# Fitting a helical minibinder to an XRE family regulator

A protein surface that mixes nonpolar side chains, exposed backbone and charges of both signs poses a problem of chemical matching. A binder must cover the oily patches while offering new partners to any polar groups it shields from water. The site considered here, on an XRE family transcriptional regulator from Jeotgalibacillus, was such a surface.

Target sequence: MTREELMELIAGKMKLIRTEANYTQDRMAHVIGVSKKTLVQIEKGRVLPNWTTVVTVCALFREQEILMNLVGGDALEIAELLAREEIDHRKEKTLGGKIWWAEIKIESDIKLQRNLISKHFRIIDDEQYRLFSTFNEQEAKARFDELVQLQRDILS

Starting minibinder, 67 residues: SMSIEEQMVEALSIINQKGEDNEALLQVVDLIIEYDIIKRKGGPDAEEKKEKIAEQLRPIIKKLKQQ

A model of the two together, with the target as the first chain:
């Protein structure tokens, strides 16, 4: 998934995201920091929201089922990954949901997975903490091999 | 007396109105992610940790409003 692809996904669901929150167009425009005119044009499919608007929507509505199903998980985490290109630090436990994740490799206590919706890769440990995330398959595989080797070195 | 969630909305809304400030945007995004972790984890110190998030949001919002 690219920034442009996320922008298109959010634009296509903007009205549903708003109505699920029980917001009028006036209220939504105020909340997300755009003009009402701009919001109307987005909902009509006439213009894409800019990147800052997309991140704002992902952040404010991250708990909506519509948005979670649209991106295959926490939309703010997807927006963060797109903003930073990769995430390489251990975080709190990831969201569950085998329906969004394909298992690519499992070695020792470490899993490499691909998101079926966003197409990004993550590495999780046996406690389901995210160790690494990227959209680049070769980086994900290389980092997986490094983490597996590091764990084997600790155990020896 | 705005809640921390209302402060997050205000910060993001102002950043978006003013346009391209990636540094402020990512600062607020990081605070929201940390807040979500605190909410999911809970515990006896959760409210203290949330207040520390609010303490970091206030100067960001203040700086944004000065423009």
């Amino acid at each position: 998934m690219t920034r442009e692809e996320l922008m298109e996904l959010i634009a296509g669901k903007m009205k549903l995201i708003r109505t699920e929150a029980n917001y009028t167009q006036d209220r939504m425009a105020h909340v997300i920091g755009v003009s009402k005119k701009t919001l109307v044009q987005i909902e009509k499919g006439r213009v894409l929201p800019n990147w800052t608007t997309v991140v704002t929507v992902c952040a404010l509505f991250r708990e909506q089922e519509i948005l979670m199903n649209l991106v295959g998980g926490d939309a703010l985490e997807i927006a963060e990954l797109l903003a930073r290109e990769e995430i390489d630090h251990r975080k709190e436990k990831t969201l569950g949901g085998k329906i969004w994740w394909a298992e690519i490799k499992i070695e020792s206590d470490i899993k490499l997975q691909r998101n079926l919706i966003s197409k990004h890769f993550r590495i999780i440990d046996d406690e389901q903490y995210r160790l690494f995330s990227t959209f680049n398959e070769q980086e994900a595989k290389a980092r997986f091999d490094e983490l597996v080797q590091l764990q084997r070195d600790i155990l020896s | 007396s705005m809640s921390i969630e209302e402060q997050m909305v205000e910060a993001l809304s102002i950043i978006n109105q003013k346009g391209e400030d990636n540094e402020a945007l990512l600062q607020v995004v990081d605070l929201i992610i940390e807040y979500d972790i605190i909410k999911r984890k809970g515990g006896p110190d959760a409210e203290e940790k949330k207040e520390k998030i609010a303490e970091q949001l206030r100067p960001i919002i203040k700086k944004l409003k000065q423009q």

All structures were computed, so read every effect on binding as a prediction and none as a measurement.

The binder met the target with two helices. The first lay against the target's His30 to Gly33 stretch and its Thr52, Thr53 and Leu60. The second crossed target Val55 and Leu76 and reached charged residues, including target Arg62, Glu80 and Arg84. Each variant was made from the best design so far, the incumbent, and compared with it.

## Polar contacts along both helices

The first variant, S13I/L26Y, gave a large predicted loss. In the binder's first helix, Ser13 had formed a hydrogen bond with the backbone of target His30, while Leu26 in the second had rested against target Arg84. Isoleucine lacks the hydroxyl for that bond, and tyrosine needs more room than leucine. Either could have mattered, but the variant had no reliable placement in which to examine new contacts.

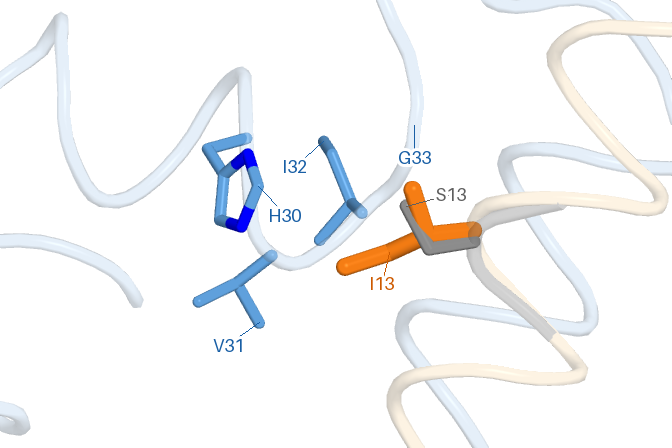
S13I laid onto the earlier design's pose, with the old side chain in gray, the new one in orange, and target His30, Val31, Ile32 and Gly33 in blue. Each close-up shows one of several predicted models, with close polar atoms joined by dashes; the text goes by what most predictions agree on, which may be fewer bonds.

With D36P, predicted binding was far weaker. Binder Asp36 had leaned on target Arg62 and formed a salt bridge with it, despite the nearby like charges of target Glu63 and Asp74. No convincing complex emerged with proline, which removes the charge and also disrupts helical backbone bonding. The loss therefore could not be assigned to the salt bridge alone.

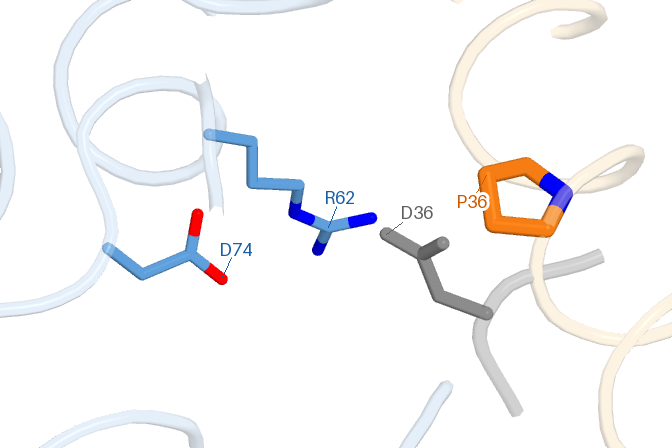
D36P beside target Arg62 and Asp74.

N16A/I33F was expected to hurt badly. Binder Asn16 had hydrogen-bonded to the backbone of target Ile32 and to both the backbone and side chain of target Thr53, while binder Ile33 had lain against target Leu76 and Glu80. Alanine cannot make those bonds, and a phenyl ring may have crowded the second helix. The binding mode became uncertain, and the two effects could not be separated.

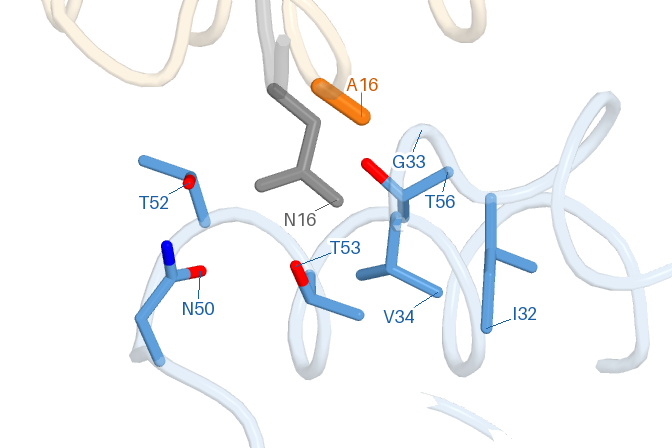
N16A among target Ile32, Gly33, Thr52, Thr53 and Thr56.

N16Q/D30P produced a steep predicted loss. It lengthened the binder's hydrogen-bonding amide at position 16 and removed Asp30, which had paired with target Arg84 while sitting near target Glu80. The variant could not be placed dependably. Proline within the second helix was a plausible cause, though this pair alone could not clear the glutamine.

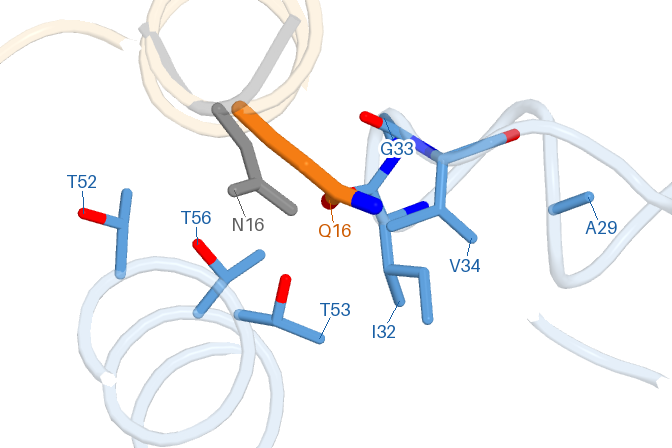
N16Q laid onto the earlier design's pose, near target Ile32, Gly33, Thr52 and Thr53.

## Around target Leu60 and Trp51

V9T made predicted binding stronger. In the binder's first helix, Val9 had touched target Val31 and Leu60, whereas Thr9 kept only Leu60. Farther along, binder Ser13 gained a hydrogen bond to the backbone of target Gly33. Threonine retains valine's branched shape but trades a methyl for a hydroxyl, which may have let the helix settle differently. This variant became the incumbent.

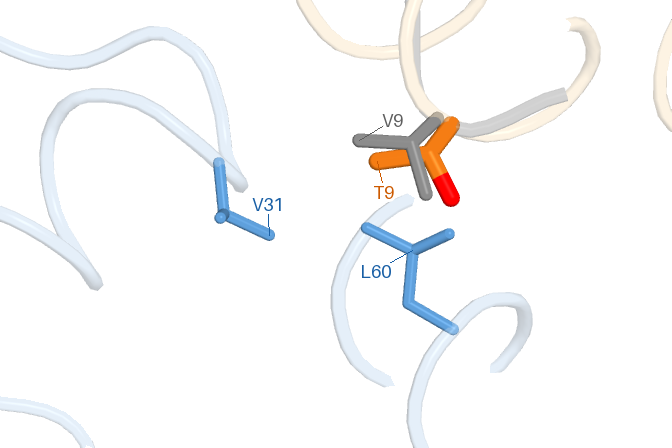
V9T beside target Val31 and Leu60.

E20G/N22E, added to that design, brought a predicted gain. In the binder's loop, Glu20 had made no lasting target contact, and Gly20 only grazed target Thr52. Early in the second helix, Asn22 had merely brushed target Trp51, but Glu22 lay against it, hydrogen-bonded to it and formed a salt bridge with target Arg3.

The first helix adjusted too. Binder Leu12 gained contact with target Thr56, binder Asn16 exchanged target Thr53 for hydrogen bonds to Thr52 and Thr56, and binder Ser13 lost its recently acquired bond. The glutamate's contacts, a more flexible loop or both could explain the gain. Both replacements were carried forward with V9T.

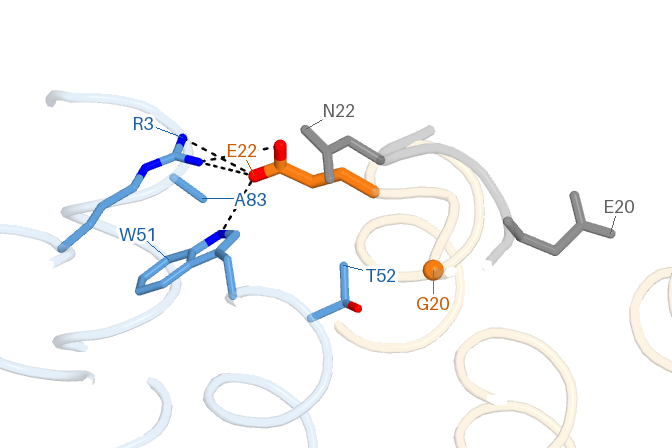
N22E and E20G with target Arg3, Trp51, Thr52 and Ala83.

## The target's threonine cluster

N16Q on its own left predicted binding about the same. Binder Asn16 had bonded to the target's Ile32 backbone, Thr52 and Thr56. Gln16 bonded to target Thr52 and Thr53 while still touching Ile32, Gly33 and Thr56. Binder Leu12 lost target Thr56 and binder Gln17 lost target Gly33, but binder Ile32 and Asp36 gained contact with target Arg62.

These exchanges apparently balanced, and the incumbent kept Asn16. The result also pointed toward proline as the trouble in N16Q/D30P, although the background had since changed.

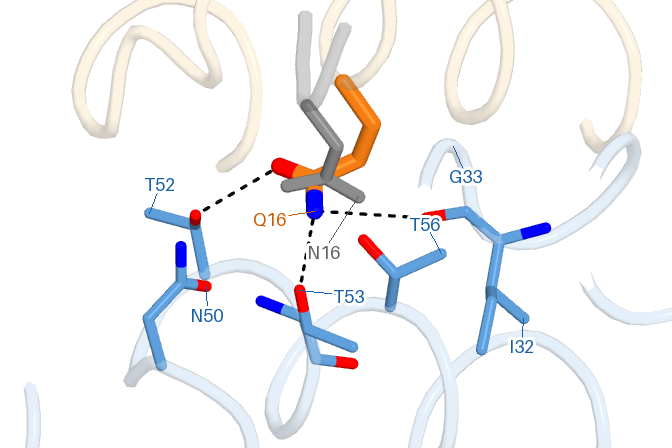
N16Q among target Ile32, Gly33, Thr52, Thr53 and Thr56.

A large predicted loss followed L12D/N16I. Binder Leu12 had covered target Thr56 and Leu60, next to the hydrogen bonds of binder Asn16. The pair put a charge where a nonpolar side chain had been and a hydrocarbon where an amide had been. No trustworthy pose resulted, and either mismatch might have been enough.

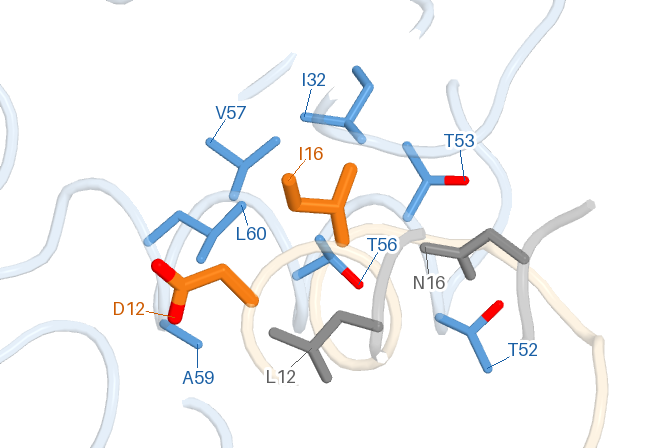
N16I and L12D laid onto the earlier design's pose, near target Ile32, Thr52, Thr56 and Leu60.

## Charged residues facing the second helix

For E22K/D30N, predicted binding was much weaker. The binder's Glu22 and Asp30 had formed salt bridges with target Arg3 and Arg84, respectively. Lysine reversed one charge and asparagine erased the other, leaving neither position able to pair with an arginine in that way. This offered a reasonable explanation, although the bound arrangement was too uncertain to confirm it.

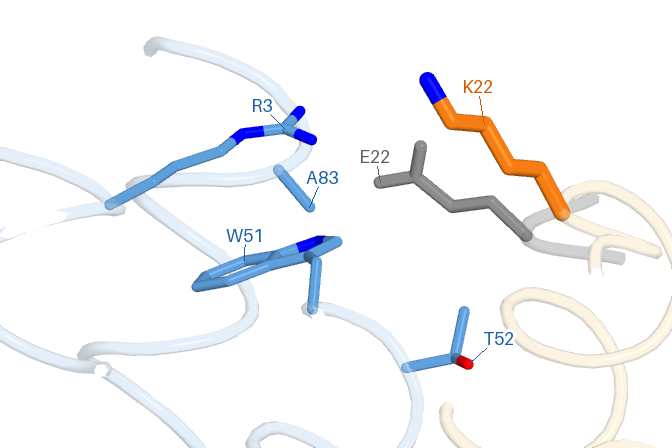
E22K laid onto the earlier design's pose, near target Arg3 and Trp51.

E22R/I37V was also expected to hurt severely. It placed a positive side chain where binder Glu22 had met target Arg3, and it shortened binder Ile37, which had rested on target Lys91 and Glu92. Modeling found no clear way to seat this variant. Repulsion from Arg3 would account for both losses with a positive residue at position 22, but neither reversal was tested alone.

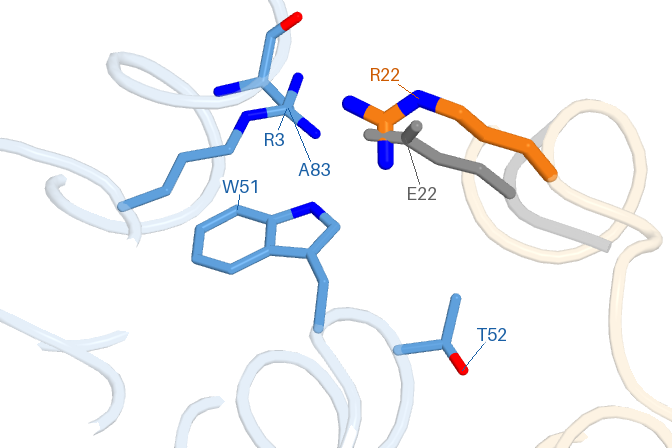
E22R laid onto the earlier design's pose, with target Arg3, Trp51, Thr52 and Ala83.

R40K made no appreciable difference to predicted binding. Late in the binder's second helix, Arg40 had formed a salt bridge with target Glu92, while Lys40 made only glancing contact with target Lys93. The bridge thus seemed dispensable, as ion pairs exposed to water often are. The incumbent retained arginine.

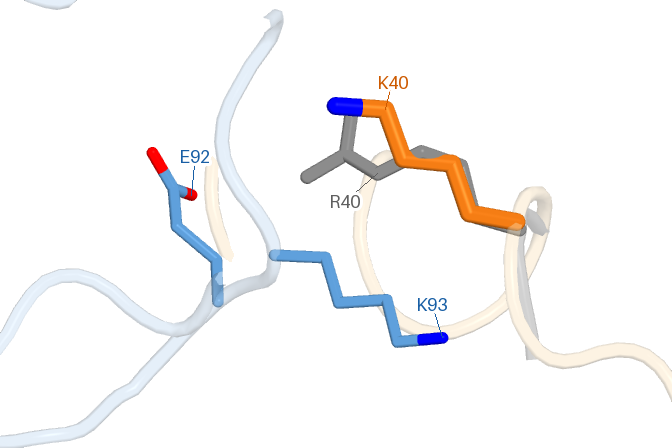
R40K near target Glu92 and Lys93.

With E22L, predicted binding held roughly steady. Binder Leu22 gave up the salt bridge to target Arg3 and the hydrogen bond to target Trp51, and instead nestled against Trp51 and neighboring Thr52. Binder Asp36 also came near the like charge of target Glu63. Nonpolar contact may have compensated for the lost bonds, or Gly20 may have supplied more of the earlier gain than its contacts suggested. Glu22 stayed, although its charge did not appear essential.

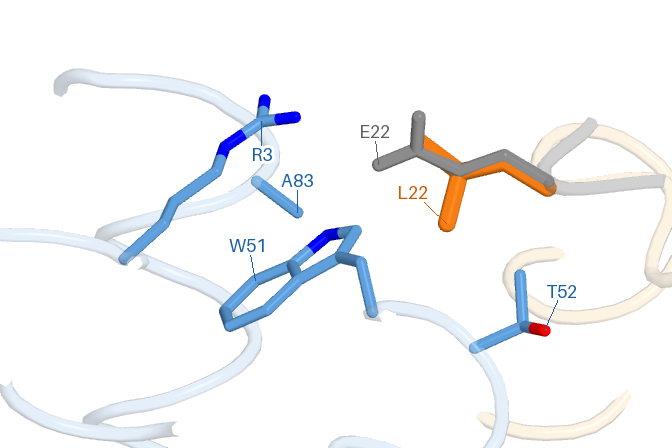
E22L with target Arg3, Trp51, Thr52 and Ala83.

## The center of the interface

N16D/L26F led to a large predicted loss. Binder Asn16 had bonded to the target's Ile32 backbone and threonines, and binder Leu26 had touched target Ala83 and Arg84. The variant adopted a different pose, with Asp16 pairing with target Arg114 and Lys119 and touching Leu116, and Phe26 lying against target Leu9.

Unlike asparagine, a charged aspartate side chain cannot donate a hydrogen bond, which may have disfavored the original site, though the phenylalanine could also have contributed. New salt bridges were no guarantee of a better design.

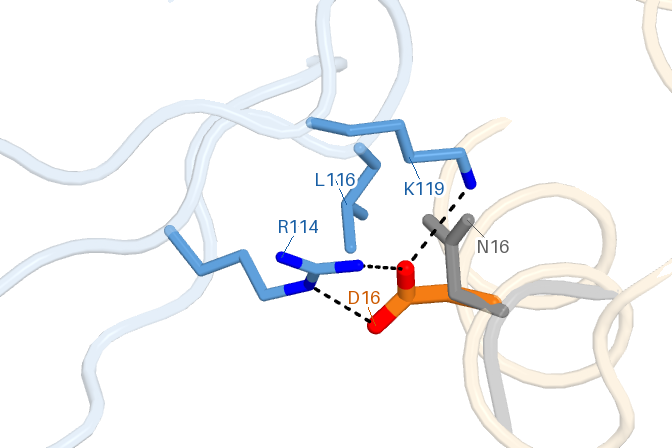
N16D with the old binder laid onto the new pose, beside target Arg114, Leu116 and Lys119.

I32Q made predicted binding far weaker. In the binder's second helix, Ile32 had pressed against target Leu76, whereas Gln32 hydrogen-bonded to the backbone of target Ala59. Binder Ile33 also lost target Glu80, and binder Ile37 lost target Lys91. As a lone replacement, this gave fairly direct evidence that nonpolar packing here was worth more than the new hydrogen bond.

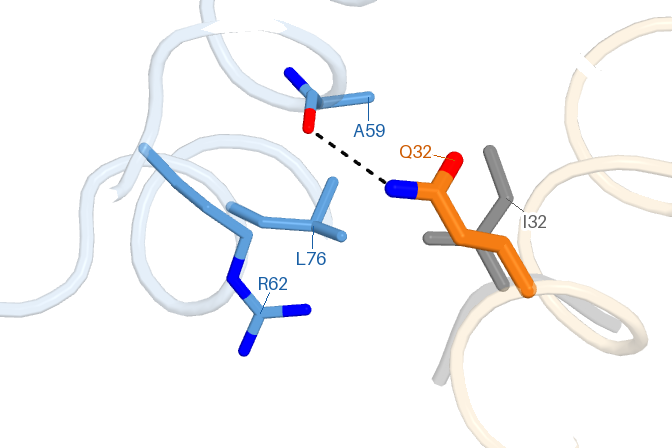
I32Q among target Ala59, Arg62 and Leu76.

The predicted loss from L25N/I33Y was large. Binder Leu25 had covered target Thr52 and Val55, and binder Ile33 had met target Leu76 and Glu80. Asparagine offers less nonpolar surface, while tyrosine adds bulk, and no credible complex was obtained. Both variants with a ring at position 33 fared poorly, but each carried another replacement that could have been responsible.

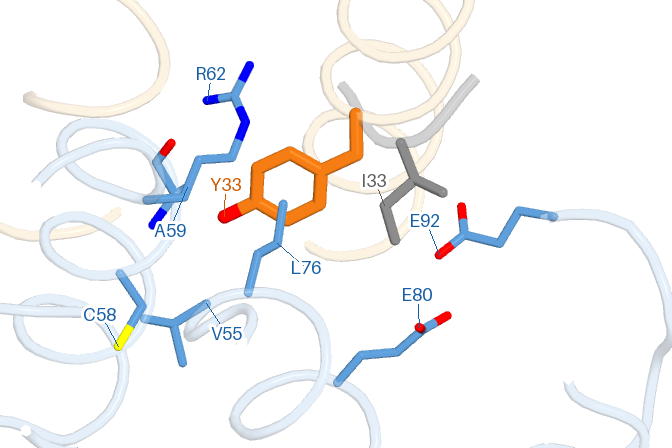
I33Y laid onto the earlier design's pose, near target Val55, Arg62, Leu76 and Glu80.

V29Y was expected to hurt greatly. Binder Val29 had sat against target Leu76, midway along the second helix, and the tyrosine variant had no well-defined position on the target. Most likely a space suited to a small branched side chain could not hold a long aromatic one.

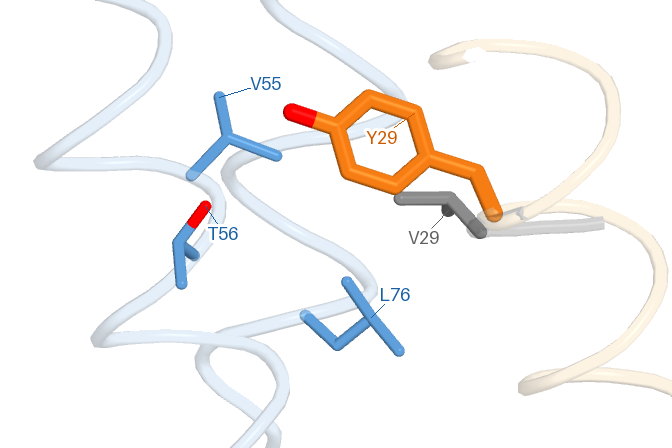
V29Y laid onto the earlier design's pose, with target Val55, Thr56 and Leu76.

L25F left predicted binding much weaker. Binder Phe25 touched target Thr52 and Val55, just as leucine had, but contacts changed elsewhere. Binder Asn16 lost its contact with target Gly33 and its bond to Thr56 while gaining Thr53. Binder Glu22 lost its bridge to target Arg3, and binder Asp36 gained packing against target Arg62. The larger ring may have displaced its neighbors, though these shifts did not fully explain so large a loss.

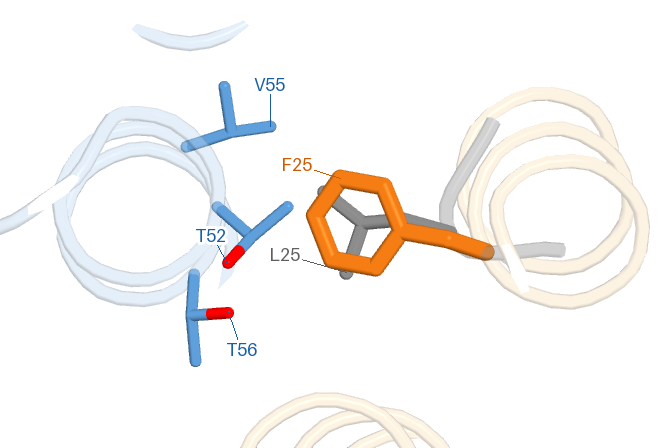
L25F beside target Thr52, Val55 and Thr56.

## The interface as a whole

The best design overall was V9T/E20G/N22E, with stronger predicted binding than the starting minibinder and a confidently modeled interface.

Final sequence: SMSIEEQMTEALSIINQKGGDEEALLQVVDLIIEYDIIKRKGGPDAEEKKEKIAEQLRPIIKKLKQQ

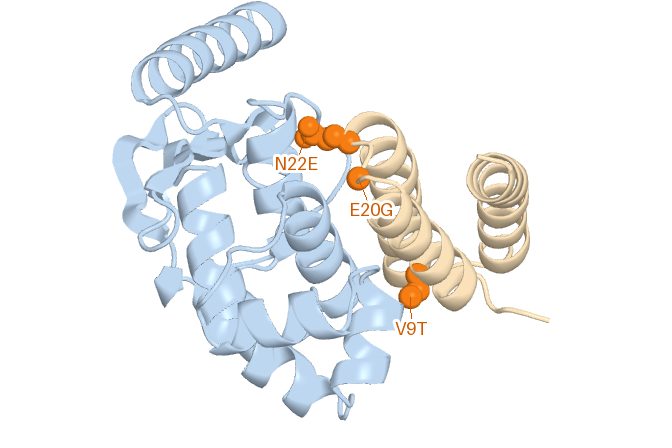
The whole final complex, with the target in pale blue, the binder in pale orange and the side chains that differ from the start as orange spheres.

The predictions favored an aliphatic center on the binder: Leu25 against target Thr52 and Val55, and Val29 and Ile32 against target Leu76. Single replacements argued against aromatic rings at 25 and 29 and against a polar amide at 32. Binder Leu12, Leu26 and Ile33 extended this surface, although they were changed only alongside other positions.

In the first helix, the models preferred threonine to valine at position 9, beside target Leu60. At position 16 they accepted either asparagine or glutamine, neutral amides able to hydrogen-bond with the target's threonines. They favored loop Gly20 together with a position 22 side chain that lay against target Trp51, with glutamate and leucine serving about equally.

Around this center, the best predicted design kept Ser13 bonded to the target's backbone, and acidic Asp30 and Asp36 facing target Arg84 and Arg62, while position 40 took arginine or lysine. Beyond crowding the center or making it polar, the changes to avoid were proline within the second helix and, on less direct evidence, a positive charge facing target Arg3 or removal of the amide at position 16.